Q: The target is the protein with UniProt accession P78833: MSFPASTHVYIAKIIGKKGEGDKILDLLSKVNEHVLKSEPFTKTYYFARDAKNPDYIFGLELYDSKEVLENSHKTSNPFLAFANYLTSTHAPLAEPLQLLNFKVVDGHLDKDNLGPDAKDYVLYTEYTGDSATLKQQLTVNPKADTSLIIHSLDDPSLYAVVTRYSKSGIEPGPAEISGATSVSQQVIYSGVGFLNRP

The starting antibody Fv, numbered sequentially along each chain, is: VH: QVQLQQWGAGLLKPSETLSLTCAVYGGSFSDYYWSWIRQPPGKGLEWIGEIYHSGSTDYNPSLKSRVTISVETSKNQFSLKLSSVTAADTAVYYCARGDYWEGSFDYWGRGTLVTVSS VL: DIEMTQSPDSLAVSLGERATINCRSSQSVLYSSNNKNYLAWYQQNPGQPPKLLIYWASTRESGVPDRFSGSGSGTDFTLTISSLQAEDVAVYYCQQYYSTPYTFGQGTKVEIK

This is the structural model for those sequences.
């Protein structure tokens, strides 16, 4: 039994202007330090770069409590510094921040709380198609250290899968799912934070 | 003052489709999950499924092949269809509100008795 | 599916005395990450929908009298009515909301002795 049904997942897509990725990740590393020290109930707080675009920051956050998100996380000094930078007159983003809402369908996060190694890749794959068919066809990969299946609350046709392997090498492209009408995948690495709280 | 008002036909023959509607008054529609729950006469409660205002659903596996829950967000309404009914589907059917962050049910409709005759 | 089992099925208690209802889940409904038990209690009067009494195993819903209390953790839970009143004659249900499908106990009928 991995997750309560009420667990919510946020996928953040932070697309910075050229050269902004370093600053954005630096601010997020300070937020992560606060989460580790002061938000003990937050199991997942992970931000990393797209492998092809270093100014595109992917984020994965899990929450099961409005109180933690609204009253602790969003009011912290490191979070406010990050949020103020993103909305500053410097205008560091190439596109508006996307914060996508999902629920957990099934899966697991980093077995044995090993955390991502800098040499590991995280794969984020989006599948669009018939909701019932995708739910039936998408399965947890027991060989992965992270294998998380999530379903969009914003768009019922959208599922996503997060996978990570601790060994070198990236698995082949996304699993073929006959129910999918479109598939897209990001390869992500060189992040801050954790997929499963140490 | 949240109120859930429900309606639909109360007498069905075997193989017909059960159809119920629930309207939500006095509160936000978008911040909650909306459930259907049934209770056979003199028996316990069975969760049928839920819907979010976006149309995202989750169904009890025991019923999923026959169940459709849908939403009409502009009217703050959601509905239940249960196909191919039998006598075993005779029950009081309730709509209920579940919180976005938890799955307990804090507001309920009055219930609709649906009887499936032989 | 998480199976919820209540005991007793029926309970007769004198007015003003303590009523105790037990609920057991087939799997733990405690999430260790937030230390919360995903367990609720409902009261159902004849001809009425269920009414939420307790959530998170021990938190009283607004408007519920202090005589109702919930306790327990993991797989074993208790609803206590400290001093039974006439209006407390009802059927009581526990419910887990840890995983879907959400499931209810079979009910415990409380009557005046």
């Amino acid at each position: 039994m991995s997750f309560p049904a009420s667990t919510h997942v946020y996928i953040a897509k932070i697309i910075g202007k050229k050269g902004e990725g370093d600053k954005i990740l630096d601010l997020l590393s300070k937020v992560n330090e606060h989460v580790l020290k002061s938000e003990p109930f937050t199991k997942t707080y992970y931000f990393a770069r797209d492998a092809k675009n270093p100014d595109y920051i992917f984020g994965l956050e899990l929450y099961d409590s409005k109180e933690v998100l609204e009253n602790s996380h969003k009011t912290s000094n490191p979070f406010l510094a990050f949020a103020n930078y993103l909305t500053s007159t410097h205008a560091p983003l190439a596109e508006p921040l996307q914060l996508l809402n999902f629920k957990v369908v099934d899966g697991h996060l980093d077995k044995d709380n090993l955390g991502p190694d800098a040499k590991d890749y995280v794969l984020y794959t989006e599948y669009t198609g018939d909701s019932a068919t995708l739910k039936q066809q998408l399965t947890v990969n027991p060989k992965a250290d992270t294998s998380l299946i999530i379903h969009s609350l914003d768009d019922p046709s959208l599922y996503a899968v997060v996978t990570r392997y601790s060994k070198s090498g990236i698995e082949p492209g996304p699993a073929e799912i006959s129910g999918a009408t479109s598939v897209s995948q990001q390869v992500i690495y060189s992040g801050v934070g954790f997929l499963n709280r140490p | 003052q949240v109120q859930l008002q429900q309606w639909g036909a109360g007498l069905l023959k075997p193989s017909e489709t059960l159809s119920l509607t629930c309207a939500v008054y006095g509160g936000s529609f978008s911040d909650y999950y909306w459930s259907w729950i049934r209770q056979p006469p003199g028996k316990g409660l069975e969760w049928i499924g839920e819907i979010y205002h976006s149309g995202s659903t989750d169904y009890n596996p025991s019923l999923k092949s026959r169940v459709t829950i849908s939403v009409e967000t502009s009217k703050n309404q959601f509905s239940l269809k249960l196909s191919s009914v039998t006598a075993a589907d005779t029950a009081v059917y309730y709509c209920a509100r579940g919180d976005y962050w938890e799955g307990s049910f804090d507001y309920w409709g009055r219930g609709t008795l649906v009887t499936v005759s032989s | 599916d998480i199976e919820m089992t209540q005991s007793p099925d029926s309970l007769a208690v004198s007015l003003g005395e303590r009523a105790t209802i037990n609920c057991r889940s087939s799997q733990s409904v405690l999430y260790s990450s937030n230390n919360k038990n995903y367990l609720a209690w409902y009261q159902q009067n004849p001809g009425q929908p269920p009414k939420l009494l307790i959530y998170w195993a021990s938190t009283r819903e607004s408007g519920v009298p202090d005589r109702f209390s919930g306790s327990g953790s993991g797989t074993d839970f208790t609803l206590t009515i400290s001093s039974l009143q006439a209006e407390d004659v009802a059927v009581y249900y526990c419910q887990q909301y840890y995983s879907t499908p959400y499931t209810f106990g079979q009910g415990t009928k409380v009557e005046i002795k």

A: Every structure and outcome here is a prediction, not a measurement.

Q: Heavy-chain S56 grazes target H151, S152, L153 and P156, and heavy-chain E102 grazes target S6. What does S56Y/E102Y do to the interaction?

A: Nothing notable is predicted, so the start remains the running best. Y56 rests against target K103, H151 and L153, while Y102 stays peripheral. Heavy-chain Y33 and Y100 lose their packing on L153, perhaps cancelling the gain.

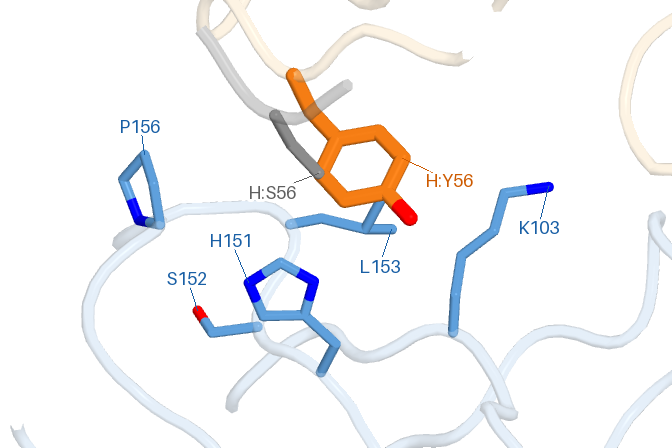
Heavy-chain S56Y, old side chain gray and new orange, with target K103, H151 and L153 in blue. Only one of the repeated predictions is pictured each time, with dashes for its possible hydrogen bonds; only those that persist from model to model count as bonds in the text.

Q: Heavy-chain Y52 lies against target L153, and light-chain T100 brushes target A5. How would you describe the impact of Y52W/T100Y?

A: Positive, the predictions say, and both carry forward. W52 adds a hydrogen bond to the L153 backbone, while light-chain Y100 covers A5 and hydrogen-bonds to target K103. Either larger side chain could be responsible.

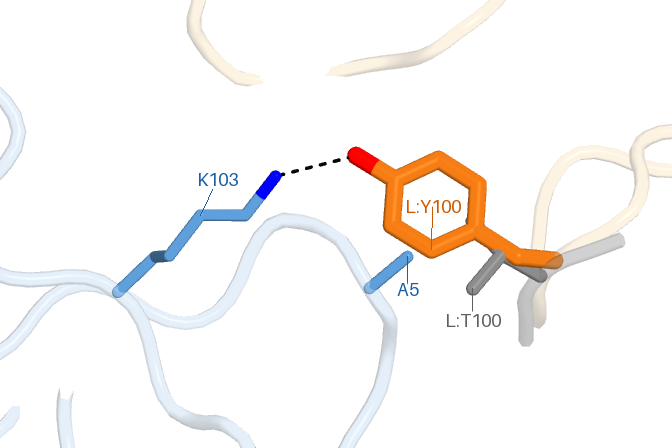
Light-chain T100Y with target A5 and K103.

Q: Heavy-chain S56 still only skims target H151, S152 and P156. True or false: S56Y alone boosts affinity.

A: False; computed affinity stays level, and serine remains. The ring again meets target K103, H151 and L153, but heavy-chain W52 loses its hydrogen bond, suggesting an even trade.

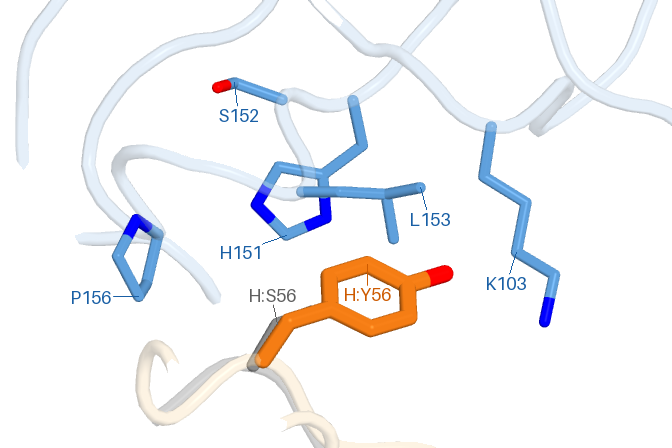
Heavy-chain S56Y with target K103, H151 and L153.

Q: Heavy-chain W101 contacts target S6, H8, Y63 through K66, and L69; heavy-chain S104 has no stable partner. Is heavy-chain S56Y/W101D/S104Y tighter or looser than the running best?

A: Neither, as modelled, so it is set aside. D101 hydrogen-bonds to target S65 and the E67 backbone, possibly compensating for the lost ring despite E67's nearby negative charge. Y104 finds no partner.

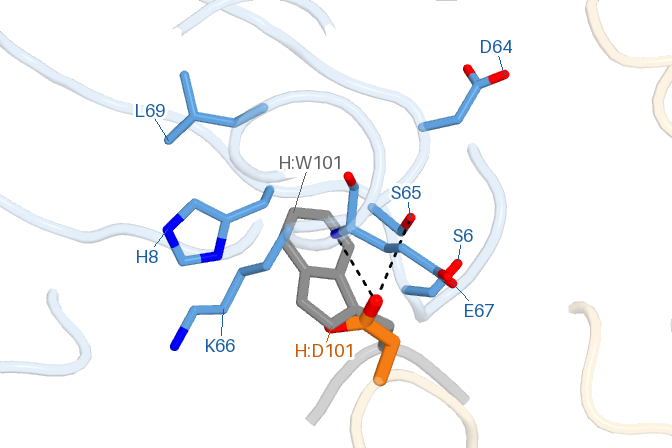
Heavy-chain W101D with target S65, K66 and E67.

Q: Heavy-chain D99 has no steady contact, heavy-chain E102 grazes target S6, and light-chain N34 hydrogen-bonds to target D64. Say what D99R/E102W/N34H does to the interaction.

A: It is predicted to loosen it greatly. No reliable pose emerges, so contacts cannot single out a cause.

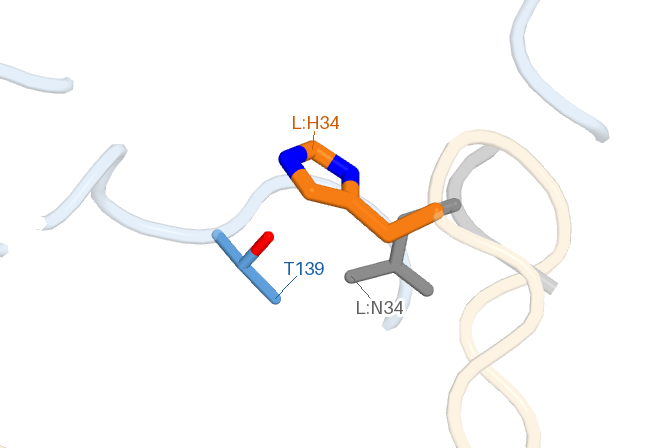
Light-chain N34H with target T139, the old binder laid onto the new pose.

Q: Heavy-chain W52 holds target L153, and light-chain Y102 touches target A5. What is the impact of heavy-chain W52Y/S56Y/W101D/E102W with light-chain Y102W?

A: Strongly negative, by prediction. The candidate cannot be placed with confidence, leaving the reason open.

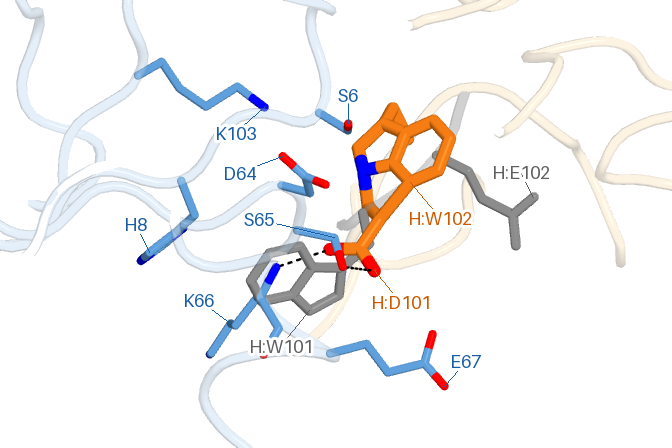
Heavy-chain W101D/E102W with target S6, S65, K66 and E67.

Q: True or false: heavy-chain W101Q, replacing the ring against target H8 and Y63 through K66, boosts affinity.

A: False; expected affinity falls sharply, and the pose is uncertain. Glutamine may supply neither tryptophan's broad surface nor the short-reach hydrogen bonds of aspartate.

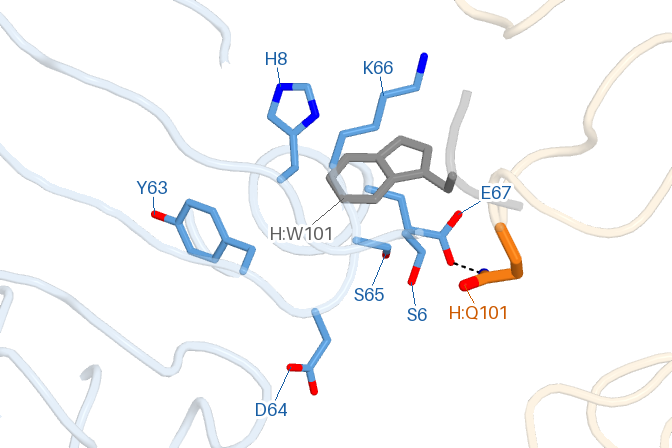
Heavy-chain W101Q with target H8, Y63 and K66.

Q: Heavy-chain S56Y/W101D/E102W/S104Y replaces that same ring and its neighbour beside target S6. Is this candidate tighter or looser than the running best?

A: Tighter, as computed, and all four carry forward. D101 hydrogen-bonds to the target backbone at K66 and E67, while W102 lies against target S6 and S65. Only E102W separates this from the neutral S56Y/W101D/S104Y candidate, so its packing probably helps in this setting, though it does not rescue the other combinations containing it.

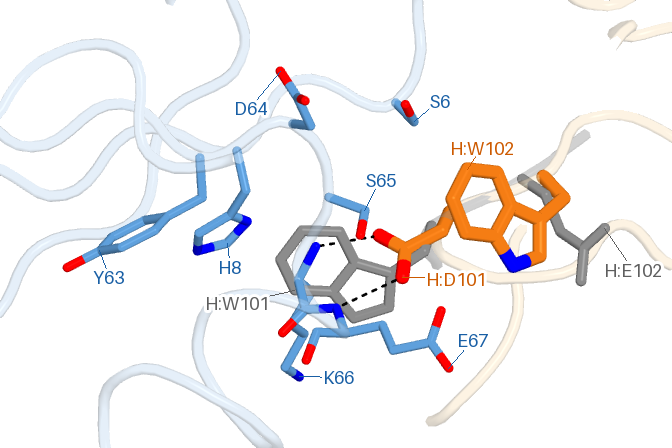
Heavy-chain W101D/E102W with target S6, S65, K66 and E67.

Q: Heavy-chain Y100 touches target H8, K66 and L153. Light-chain Y31 and Y98 flank target P4, bonding to target D64 and A5 respectively. What does Y100S/Y31E/Y98I do to the interaction?

A: It loosens the modelled interaction severely, leaving no dependable pose. Removing three aromatic rings plausibly strips away too much packing.

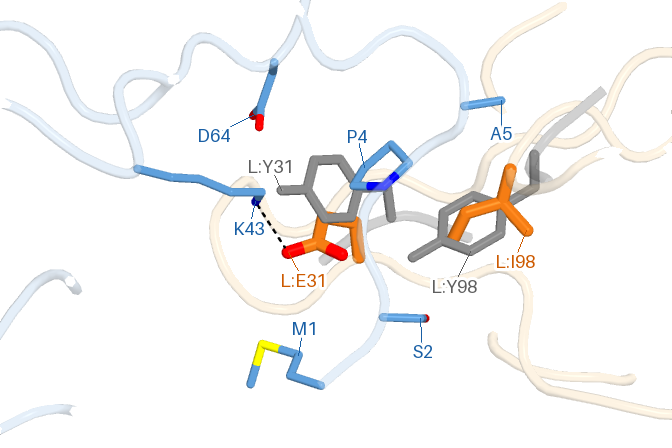
Light-chain Y31E/Y98I with target P4, A5 and D64.

Q: Heavy-chain D31S/K64Q/G98E/D99R/F105L changes residues without steady target contacts. How would you describe its impact?

A: Positive, by prediction, making this the running best. The new residues make no lasting contact either, though heavy-chain W52 gains target K66 and heavy-chain Y100 shifts from target H8 to E67. The benefit may come indirectly, through loop shape or charge.

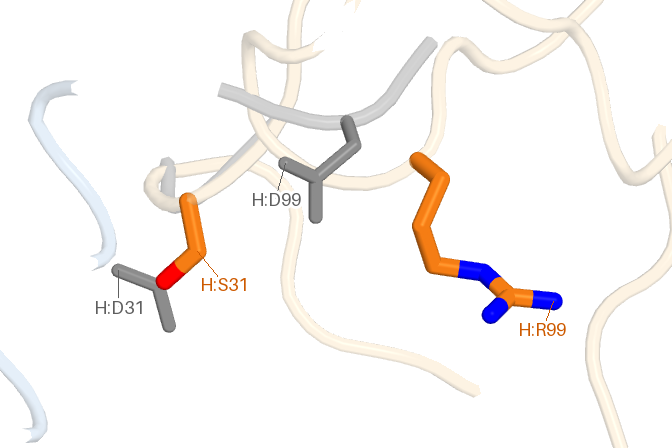
Heavy-chain D31S/D99R, the old binder laid onto the new pose, with no target residue close enough to draw.

Q: Heavy-chain W52 meets target K66 and L153, heavy-chain D101 meets target S65 and K66, and light-chain N34 meets target F41 and D64. True or false: W52Y/D101Y/N34E boosts affinity.

A: False; predicted affinity drops steeply, with no trustworthy pose. Glutamate might repel D64, but the effects cannot be separated.

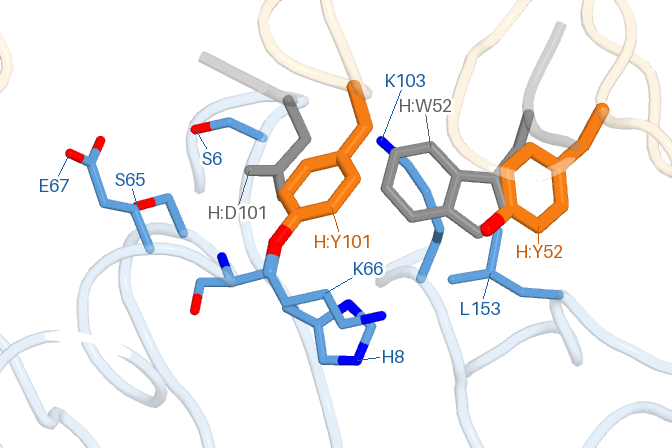
Heavy-chain W52Y/D101Y with target S65, K66 and L153.

Q: Heavy-chain Y100 touches target E67, and heavy-chain W102 touches target D64, S65, E67 and V68. Is heavy-chain W52Y/Y100W/W102Y tighter or looser than the running best?

A: Slightly looser, as modelled. Y52 hydrogen-bonds to target K66, W100 spans target K66, E67 and E70, and Y102 keeps S65 and E67. Losing the packing on D64 and V68 may outweigh the gains.

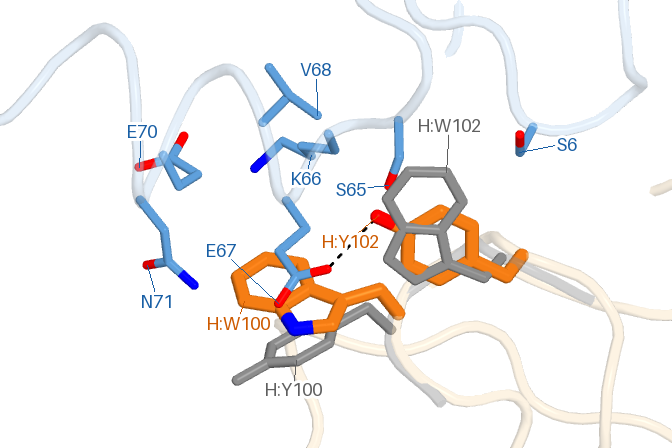
Heavy-chain Y100W/W102Y with target S65, E67, V68 and E70.

Q: Heavy-chain W52 sits against target K66 and L153, while light-chain N35 lacks a steady partner. Say what W52Y/N35Y does to the interaction.

A: It loosens it, the predictions say. Y52 keeps both neighbours and hydrogen-bonds to K66, and Y35 stays unengaged, so the contacts do not explain the loss.

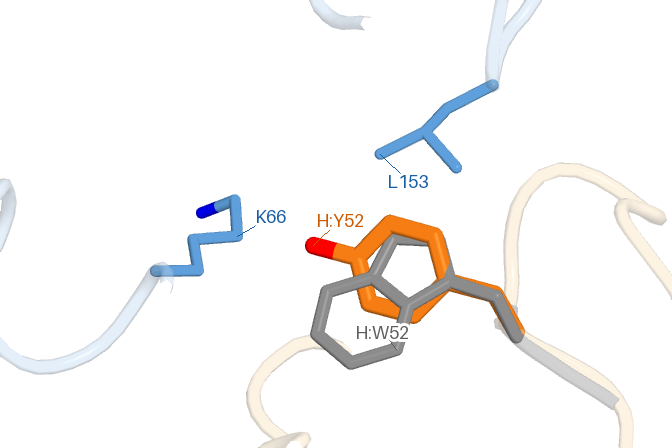
Heavy-chain W52Y with target K66 and L153.

Q: Heavy-chain Y56 covers target K103 and H151 through L153. What is the impact of Y56E?

A: Negative, as computed. E56 keeps L153 and forms a salt bridge with target K66, but the remaining packing goes, as does heavy-chain S54's hydrogen bond to L153. Since serine and tyrosine perform alike earlier, the added charge may matter as much as the missing ring.

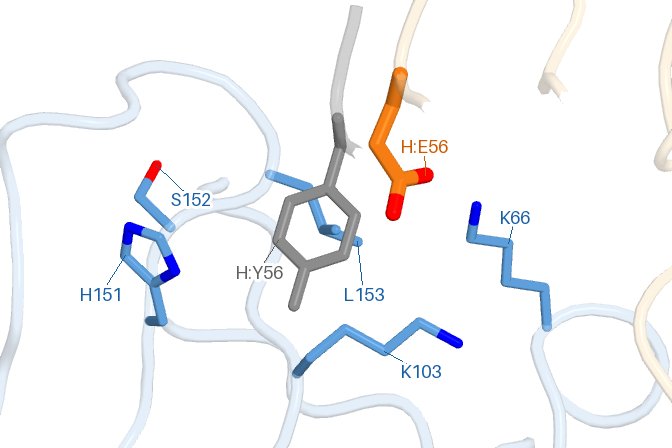
Heavy-chain Y56E with target K66, K103, H151 and L153.

Q: Heavy-chain D58 and Q64 lack stable contacts, unlike heavy-chain W52 on target K66 and L153. True or false: W52Y/D58N/Q64K boosts affinity.

A: False; expected affinity goes down. Y52 keeps both neighbours, N58 stays unengaged, and K64 comes near target K135. Repulsion between the lysines or the smaller ring could contribute.

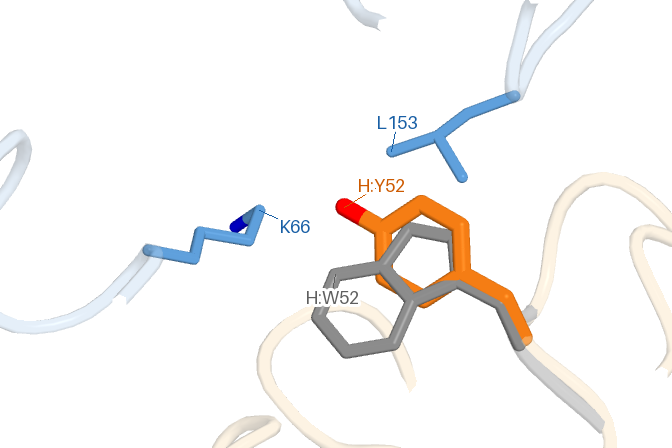
Heavy-chain W52Y beside target K66 and L153.

Q: Which design is best overall?

A: It carries heavy-chain D31S/Y52W/S56Y/K64Q/G98E/D99R/W101D/E102W/S104Y/F105L and light-chain T100Y. It has a confidently modelled interface and is predicted to bind far better than the start: VH: QVQLQQWGAGLLKPSETLSLTCAVYGGSFSSYYWSWIRQPPGKGLEWIGEIWHSGYTDYNPSLQSRVTISVETSKNQFSLKLSSVTAADTAVYYCARERYDWGYLDYWGRGTLVTVSS VL: DIEMTQSPDSLAVSLGERATINCRSSQSVLYSSNNKNYLAWYQQNPGQPPKLLIYWASTRESGVPDRFSGSGSGTDFTLTISSLQAEDVAVYYCQQYYSYPYTFGQGTKVEIK

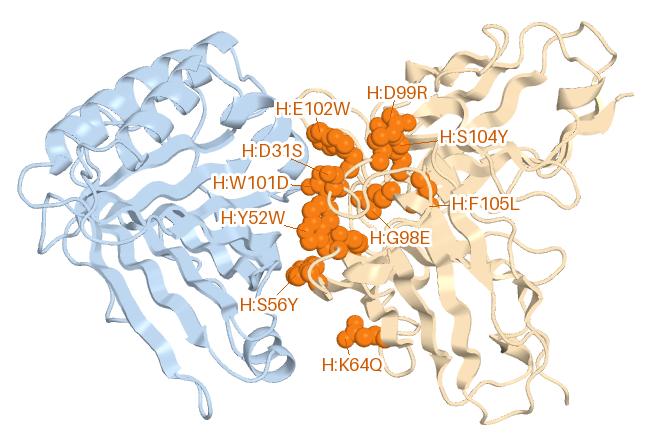
The final complex, target pale blue and binder pale orange, with changed side chains as orange spheres.

Q: What does this target want from a binder?

A: The predictions favor aromatic packing supported by hydrogen bonds. Around target L153, that means heavy-chain W52, S54 for a backbone bond, and Y56, although Y56 alone brings no gain. Along target D64 to V68, they favor a short hydrogen-bond acceptor, heavy-chain D101, beside the large ring of W102. Light-chain Y31, Y38, Y98, Y100 and Y102 surround target P4 and A5, while the small polar light-chain S33 and N34 bond to target K43 and D64.

They disfavor glutamate at heavy-chain 56 and glutamine in place of heavy-chain W101. Every candidate that restores heavy-chain Y52, changes light-chain N34 or replaces tyrosines in that light-chain cluster also fares worse, though always alongside other replacements.